Student: The target is a bacterial DUF1844 domain-containing protein: MNTPNENSPQTGHEKLEASFSMLIMSIASSALMSLGLSPDPHTGKMQPDKNVARFNIDLLAILKEKTKTNLTAEEQDLLTHILQDLQMKFLQMK

The starting antibody Fv is: VH: QVQLVQSGAEVKKPGASVKVSCKASGYTFTNYQINWVRQAPGQGLEWMGEINPFNGYTYYDEKFQGRVTMTRDTSISTAYMELSRLRSDDTAVYYCARSSYFPPPYFVYWGQGTTVTVSS VL: DIQMTQSPSFLSASVGDRVTITCRASQSLYKFLAWYQQKPEKAPKRLIYKASTLESGVPSRFSGSGSGTEFTLTISSLQPEDFATYYCQQHLLSLSTFGQGTKLEIK

Predicted complex (target, then binder):
């Protein structure tokens, strides 16, 4: 006899997919944590570190340069806005 | 349980200032941003700005730049929004709402709203 | 600045109807869009986040779709309790923007 997990609503759950946008957001998340703007969700601790923040922001700048002419309009807009915003937050750090 | 409790209704004259408070409980206050959103009678939601309670940094919508000041007191887990040089069209319900930058920064927890009436 | 435009601004429909509300952004949001329901004299309630993820406790007749610049909220079979105003919202790291709202009136 096979009793399915009754009425467990799994419809509407999005499939986890790797994408360039998710790569951008992953690096952005690391930058936010090191900017002191987002805690580690497992420890609850803020860990500001200006050198690590610059490193992650520089990774996004490198991605922007290396992917020049090879992004969809959506990807280009996201990367440009994310990078500009993180740079502004970095300048306010201290 | 996460809770945001705002200060009571205010009646102000044009040219005055108002300061609305938002007391947070049920979570680590410094780990999440507090946003301020207002709604004039019969109108839509209007985002005013946010504060990061960890470092005190603020980001304001340009419409309110120069008139709004958002602050916090981490010792009592309370955020504040002060709006100066009030006009009659600042009459609205003012909400605080919690967000985070990550996961996606959408507003699940809202305060009950504070009615501010500006009249001569 | 990102502008958010909802359509329609006002909608009148009958119980049982399928209702669709559209939100358009001036710049790509990828999937970082939320939908809210607000009843009179109440704070907004989040229905959907990340364009299509249903908030816990929200009835399955609500669904969201879209990415980039165009997003939809659909109510598959309208109920009397769905009378409300609906807002889309973007919040990409900083600066949030709400759509102007769609008032849904039940005939």
């Amino acid at each position: 006899m096979n009793t399915p997990n009754e009425n467990s609503p799994q419809t509407g759950h999005e499939k986890l997919e790797a994408s360039f946008s998710m790569l951008i957001m992953s690096i952005a998340s690391s930058a936010l944590m090191s900017l002191g703007l987002s805690p580690d969700p497992h420890t609850g601790k803020m860990q500001p570190d200006k050198n690590v923040a610059r490193f992650n922001i520089d990774l996004l700048a490198i991605l922007k340069e290396k992917t020049k002419t090879n992004l969809t309009a959506e990807e280009q807009d996201l990367l440009t806005h994310i990078l500009q915003d993180l740079q502004m937050k970095f300048l306010q750090m201290k | 349980q996460v809770q945001l409790v705002q200060s009571g209704a205010e009646v102000k004259k044009p040219g005055a200032s108002v300061k609305v408070s938002c007391k947070a409980s049920g979570y680590t206050f410094t780990n999440y941003q507090i946003n301020w959103v207002r709604q004039a009678p019969g109108q839509g939601l209007e985002w005013m700005g946010e504060i990061n309670p960890f470092n005190g940094y603020t980001y304001y919508d340009e419409k309110f730049q120069g008139r709004v000041t958002m602050t916090r007191d981490t010792s009592i887990s309370t955020a504040y929004m002060e709006l100066s040089r009030l006009r009659s069209d600042d009459t609205a319900v003012y909400y605080c709402a919690r967000s985070s930058y990550f996961p996606p920064p959408y507003f699940v927890y809202w305060g009950q709203g504070t009615t501010v009436t500006v009249s001569s | 600045d990102i502008q958010m435009t909802q359509s329609p601004s006002f909608l009148s429909a009958s119980v049982g109807d399928r209702v669709t509300i559209t939100c358009r952004a001036s710049q790509s949001l990828y999937k970082f869009l939320a939908w809210y329901q607000q009843k009179p004299e109440k704070a907004p309630k989040r229905l959907i986040y990340k364009a299509s993820t249903l908030e816990s406790g929200v009835p399955s007749r609500f669904s969201g779709s879209g990415s980039g610049t165009e997003f939809t909220l659909t109510i598959s079979s309208l109920q009397p309790e769905d009378f409300a105003t609906y807002y889309c919202q973007q919040h990409l790291l900083s600066l949030s923007t709400f759509g102007q709202g769609t008032k849904l009136e039940i005939k």

Tutor: All structures and outcomes here come from computation, and none is measured in an experiment.

Student: Numbering each chain sequentially, what does the first round, heavy-chain F107R with light-chain T53N, do?

Tutor: It is predicted to improve binding greatly and becomes the reference. Neither old residue has a steady contact. Now R107 hydrogen-bonds to the backbone of target N5 and rests on target Q10, while N53 hydrogen-bonds to target E14. The pose shifts, adding bonds to target E6 and N7. Polar side chains seem to suit this polar N-terminal stretch.

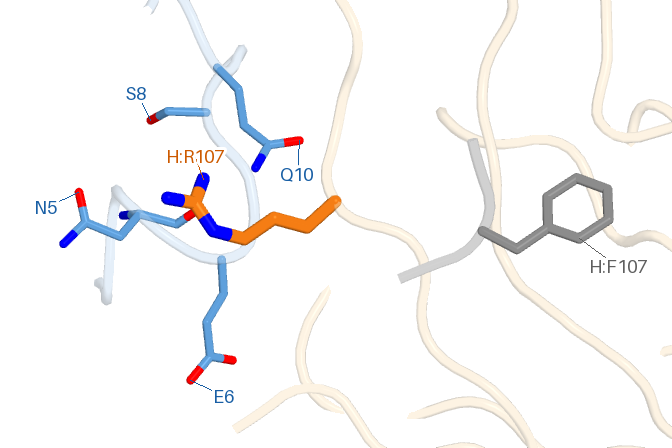
Heavy-chain F107R near target N5, E6 and Q10, with the old binder overlaid on the new pose, the old side chain gray, the new orange and target residues blue. In every panel, a dashed line is a polar contact in that particular model; some don't hold up in repeat predictions, and the text doesn't count them.

Student: What about heavy-chain F102W/Y106F?

Tutor: That is computed to be unfavorable, so the reference stays. W102 meets target M25 just as phenylalanine does, gaining nothing for its bulk. F106 keeps target N7, S8 and P9 but loses P39, perhaps for want of the hydroxyl.

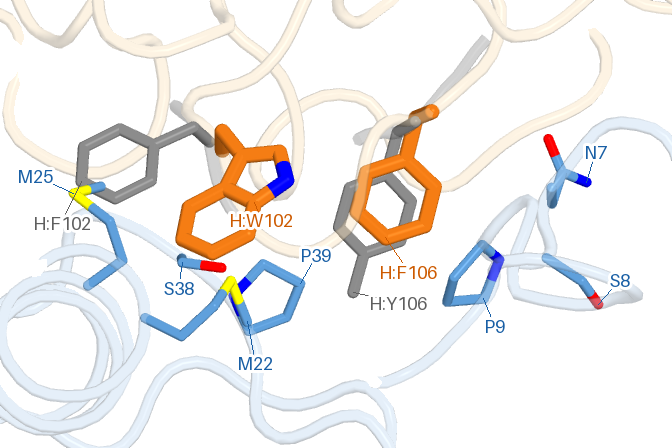
Heavy-chain F102W/Y106F with target N7, S8, P9, M25 and P39.

Student: And heavy-chain Y101E/R107Q?

Tutor: The pair is predicted to be very harmful and is dropped. Y101 lies against target L32, L37 and K89, and R107 reaches target N5 and Q10. Neither replacement holds a steady contact, though their shares of the damage cannot be separated.

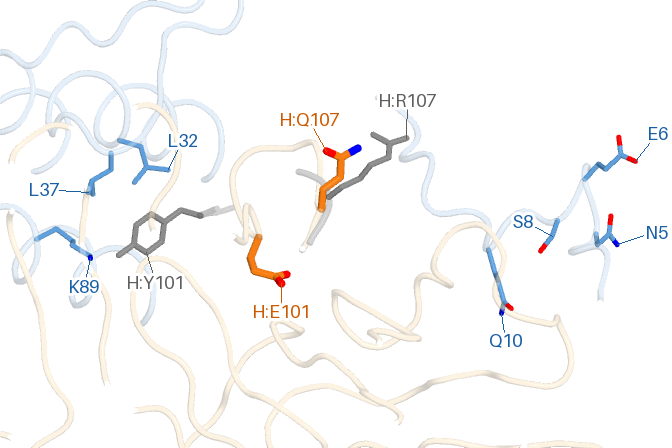
Heavy-chain Y101E/R107Q with target N5, Q10, L32, L37 and K89.

Student: How does heavy-chain F102I with light-chain N53Y fare?

Tutor: It is predicted to impair binding and is not kept. I102 still touches target M25, while Y53 leans on target E14 without asparagine's hydrogen bond. Losing that bond or the ring at heavy-chain 102 could be responsible.

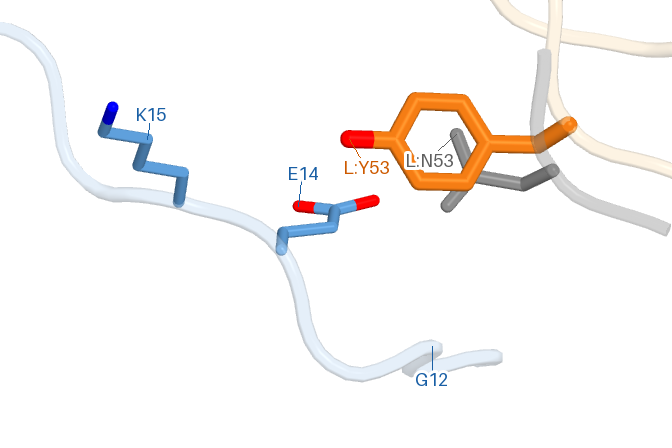
Light-chain N53Y beside target G12, E14 and K15.

Student: What comes of heavy-chain W at position 59, that is Y59W, with light-chain Y30F/L93F?

Tutor: This round is computed to be highly favorable, and all three changes enter the reference. W59 keeps target K89 and Q92, trades M88 for L37, and gives up the hydrogen bond to Q92. F30 covers the same target S21, M22, M25 and L78 as tyrosine. F93 adds target H81 to leucine's I82 and D85. Broader aromatic surfaces may fit these helices better, but no single change can take the credit.

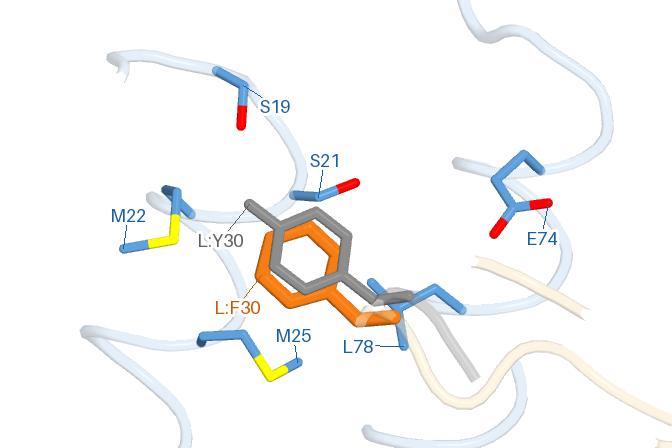
Light-chain Y30F among target S21, M22, M25 and L78.

Student: What happens with heavy-chain Y101E/P104F?

Tutor: Together they are predicted to be helpful, and both carry forward. E101 forfeits tyrosine's contacts with target L37 and K89. Where proline touches only target P9, however, F104 also reaches M33 and P41. That nonpolar packing plausibly outweighs the loss, so glutamate need not be a gain itself.

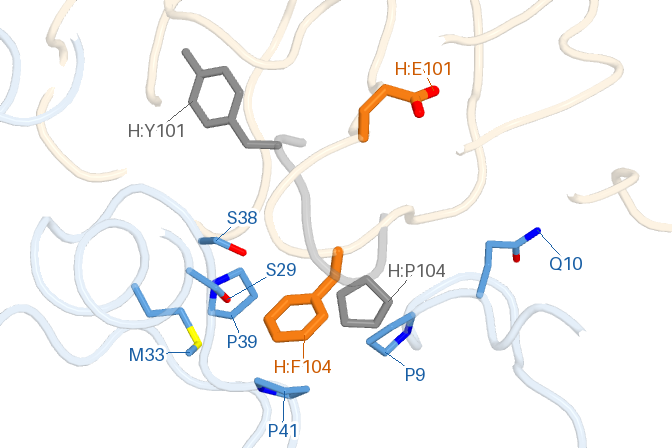
Heavy-chain Y101E/P104F with target P9, M33 and P41.

Student: And heavy-chain Y27R/P105A?

Tutor: These are predicted to be harmless but bring no gain, so the reference stands. Y27 only grazes target N7, and arginine finds no lasting partner. A105 loses proline's packing against target Q10 but keeps the bond between their backbones, which may be what matters.

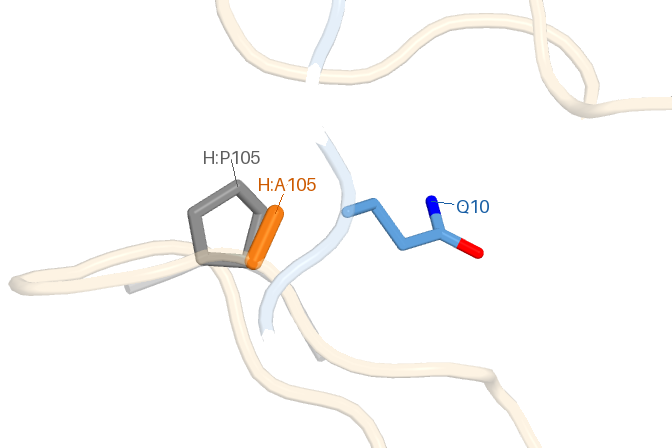
Heavy-chain P105A next to target Q10.

Student: What does heavy-chain Q33A/W59Y do?

Tutor: It is computed to be about neutral and is not adopted. Alanine removes only a faint contact with target L37. Y59 covers target M88, K89 and Q92 like tryptophan and adds a hydrogen bond to Q92, suggesting either ring serves.

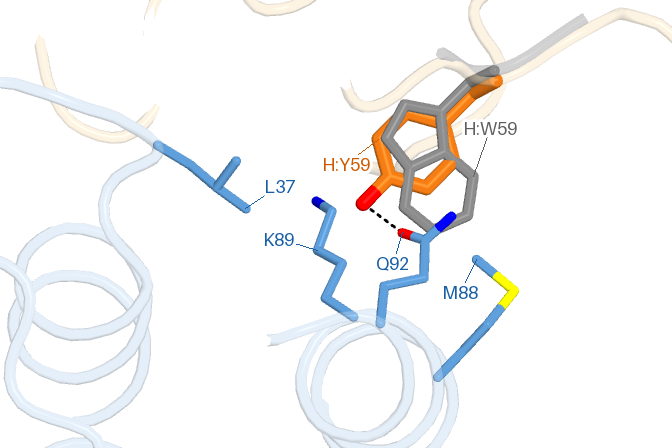
Heavy-chain W59Y with target L37, M88, K89 and Q92.

Student: How about heavy-chain Y57K with light-chain F32H?

Tutor: Predicted binding is about unchanged, and the reference remains. Y57 bonds to the backbone of target Q92 and lies against Q92 and M93, whereas lysine just brushes Q92. H32 retains little of phenylalanine's contact with target M25. The contacts do not explain why these losses cost so little.

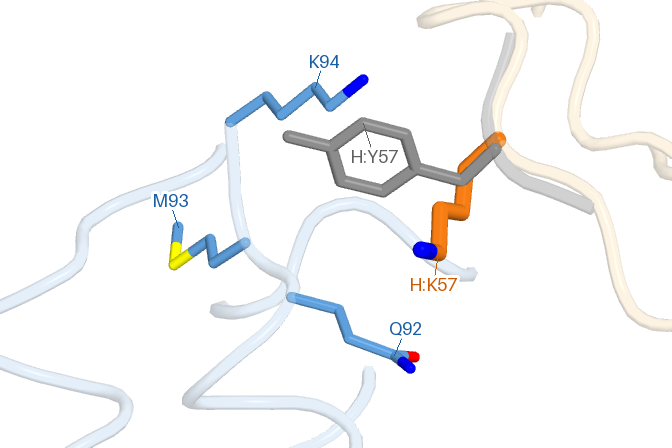
Heavy-chain Y57K near target Q92, M93 and K94.

Student: What follows from heavy-chain Q33N with light-chain Y49R/E55P?

Tutor: The combination is predicted to be harmful and is set aside. R49 keeps tyrosine's packing against target Q10, adding a bond to its backbone and a salt bridge to target E14. But P55 loses glutamate's hydrogen bond to target Q10, and N33 loses a marginal touch on target L37. Proline may also strain its loop.

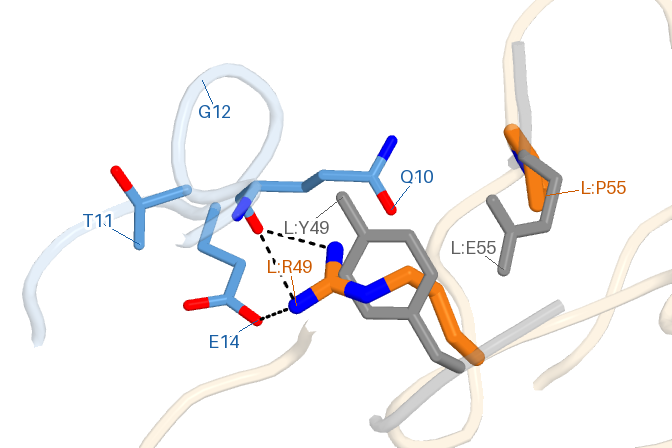
Light-chain Y49R/E55P with target Q10, T11, G12 and E14.

Student: And heavy-chain N31G/Q33L/P103H?

Tutor: That is predicted to impair binding severely, so none is kept. N31 rests on target P39 and bonds to the backbone of G44, while glycine scarcely reaches either. Position 33 stays marginal. H103 keeps target S29 but loses proline's contacts with L32 and S38. A compact, rigid proline may help seat this loop.

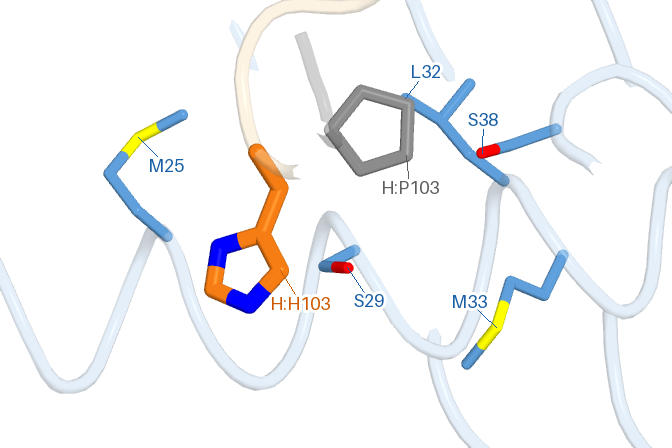
Heavy-chain P103H among target S29, L32, M33 and S38.

Student: What is the effect of heavy-chain P103E/P105D/Y106G?

Tutor: It is computed to be unfavorable, leaving the reference in place. All three positions lose their target partners: S29, L32 and S38 for P103, Q10 for P105, and N7 through P9 for Y106. Heavy-chain E101 gains a salt bridge to target K89, apparently too little to replace the packing of three rings.

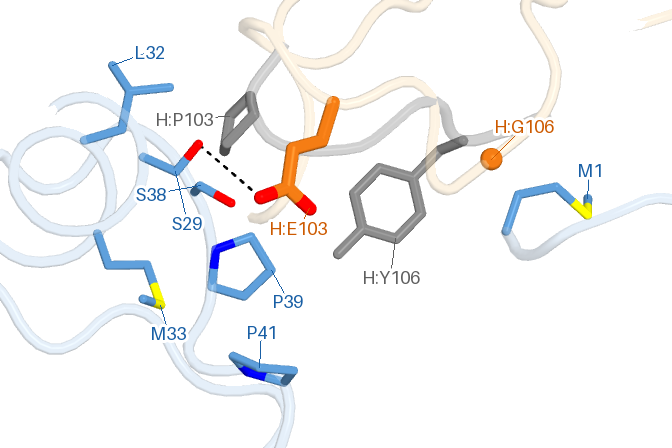
Heavy-chain P103E/Y106G with target S29, L32, S38 and P39.

Student: How does heavy-chain N31Q with light-chain F30V turn out?

Tutor: This pair is predicted to be harmful and is discarded. The longer Q31 moves from target P39 and G44 to K45 and M46. The smaller V30 keeps target S21, M25 and L78 but loses M22. Either change might carry the cost.

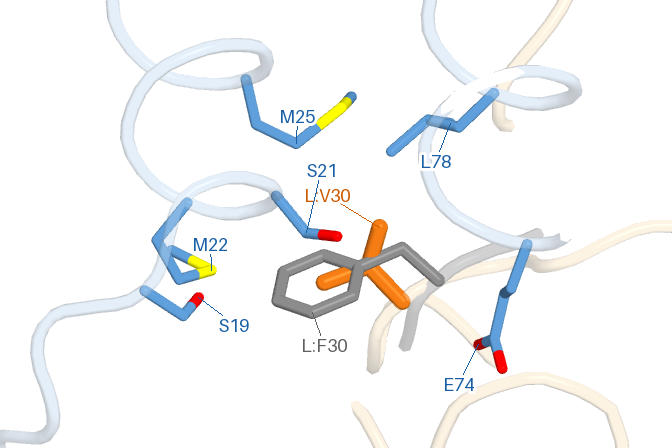
Light-chain F30V with target S21, M22, M25 and L78.

Student: What about light-chain S28D/F30M?

Tutor: It is computed to be strongly unfavorable and goes no further. S28 hydrogen-bonds to target E74 and, through its own backbone, to D77. Aspartate loses both bonds, probably repelled by those acidic residues. M30 keeps all of phenylalanine's partners, so suspicion falls on S28D, though it is not tested alone.

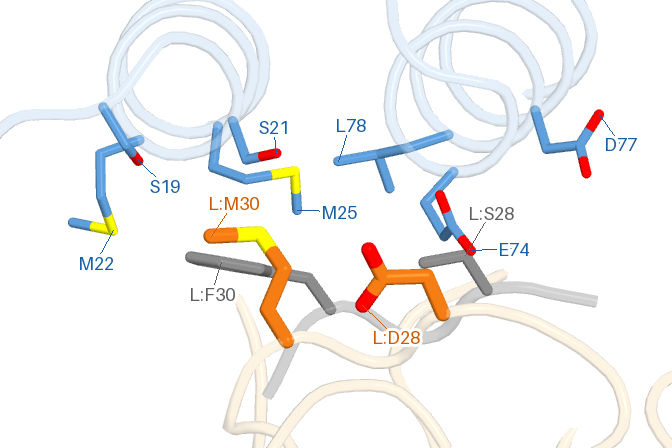
Light-chain S28D/F30M near target M22, M25, E74, D77 and L78.

Student: And heavy-chain N52V/W59Y?

Tutor: The pair is predicted to be harmless, without displacing the reference. V52 stays against target L37 but loses asparagine's bond to the backbone of G36. Y59 gives up target M88 and gains a hydrogen bond to Q92. These exchanges may be minor or may cancel.

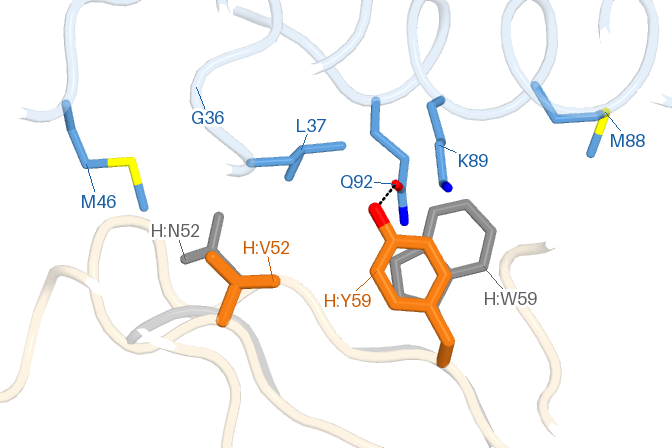
Heavy-chain N52V/W59Y with target G36, L37, M88, K89 and Q92.

Student: What does heavy-chain F102L with light-chain S94R do?

Tutor: It is predicted to impair binding, so the reference holds. F102 spans target M25, A28, S29 and L32, while leucine reaches only L32. R94 keeps its backbone bond to target D85 but loses serine's side-chain bond and forms no salt bridge. Fit seems to count for more than opposite charge here.

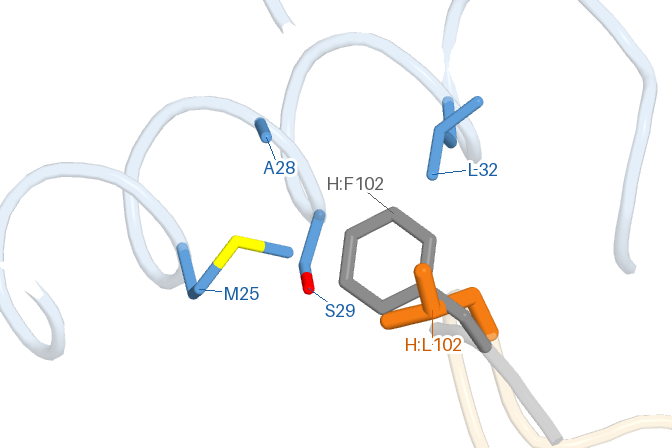
Heavy-chain F102L beside target M25, A28, S29 and L32.

Student: And heavy-chain Y57T with light-chain F30N/K50H?

Tutor: The result is computed to be roughly neutral, and the changes are not retained. T57 loses tyrosine's hold on target Q92 and M93, and N30 keeps only target L78. H50 turns a salt bridge with target E14 into a hydrogen bond, while light-chain K31 takes up a bridge to E14. That may compensate, but the tolerance of so much lost packing is unexplained.

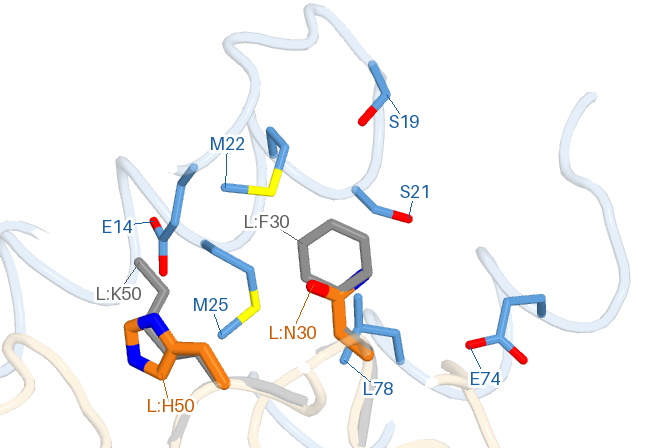
Light-chain F30N/K50H with target E14, S21, M22, M25 and L78.

Student: Which design is best overall?

Tutor: The reference from round six, with heavy-chain Y59W/Y101E/P104F/F107R and light-chain Y30F/T53N/L93F. It is predicted to bind far better than the start, with a confidently modelled interface: VH: QVQLVQSGAEVKKPGASVKVSCKASGYTFTNYQINWVRQAPGQGLEWMGEINPFNGYTWYDEKFQGRVTMTRDTSISTAYMELSRLRSDDTAVYYCARSSEFPFPYRVYWGQGTTVTVSS VL: DIQMTQSPSFLSASVGDRVTITCRASQSLFKFLAWYQQKPEKAPKRLIYKASNLESGVPSRFSGSGSGTEFTLTISSLQPEDFATYYCQQHLFSLSTFGQGTKLEIK

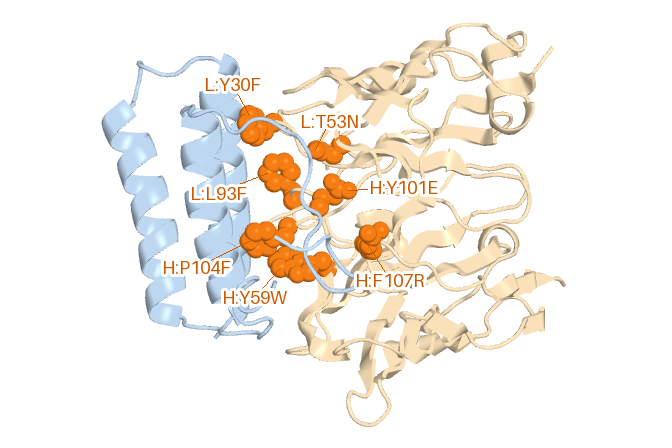
The final complex, with the target pale blue, the binder pale orange and side chains that differ from the start as orange spheres.

Student: So what does this target want from a binder?

Tutor: The changes come in groups, so each preference is an inference. The predictions favor a ring-rich heavy-chain CDR3, with F102, P103 and F104 along the target helix from M25 to M33, and Y106 against target N7 to P9. For the target's N-terminal stretch they also favor polar partners, such as heavy-chain R107 and light-chain N53 and E55. Heavy-chain N31 suits the target loop at P39 and G44. Along the target helix from E74 to D85, they favor an aromatic light-chain F93 and small hydrogen-bonding residues at light-chain 28 and 94.

Heavy-chain 57 tolerates variety, and heavy-chain 59 accepts tyrosine or tryptophan. Light-chain F30 fits a largely nonpolar patch, though its ring does not appear essential. The predictions argue against an acidic residue beside target E74 and D77, against stripping rings from heavy-chain 102, 103 and 106, and against trading short hydrogen-bonding side chains for bulkier ones.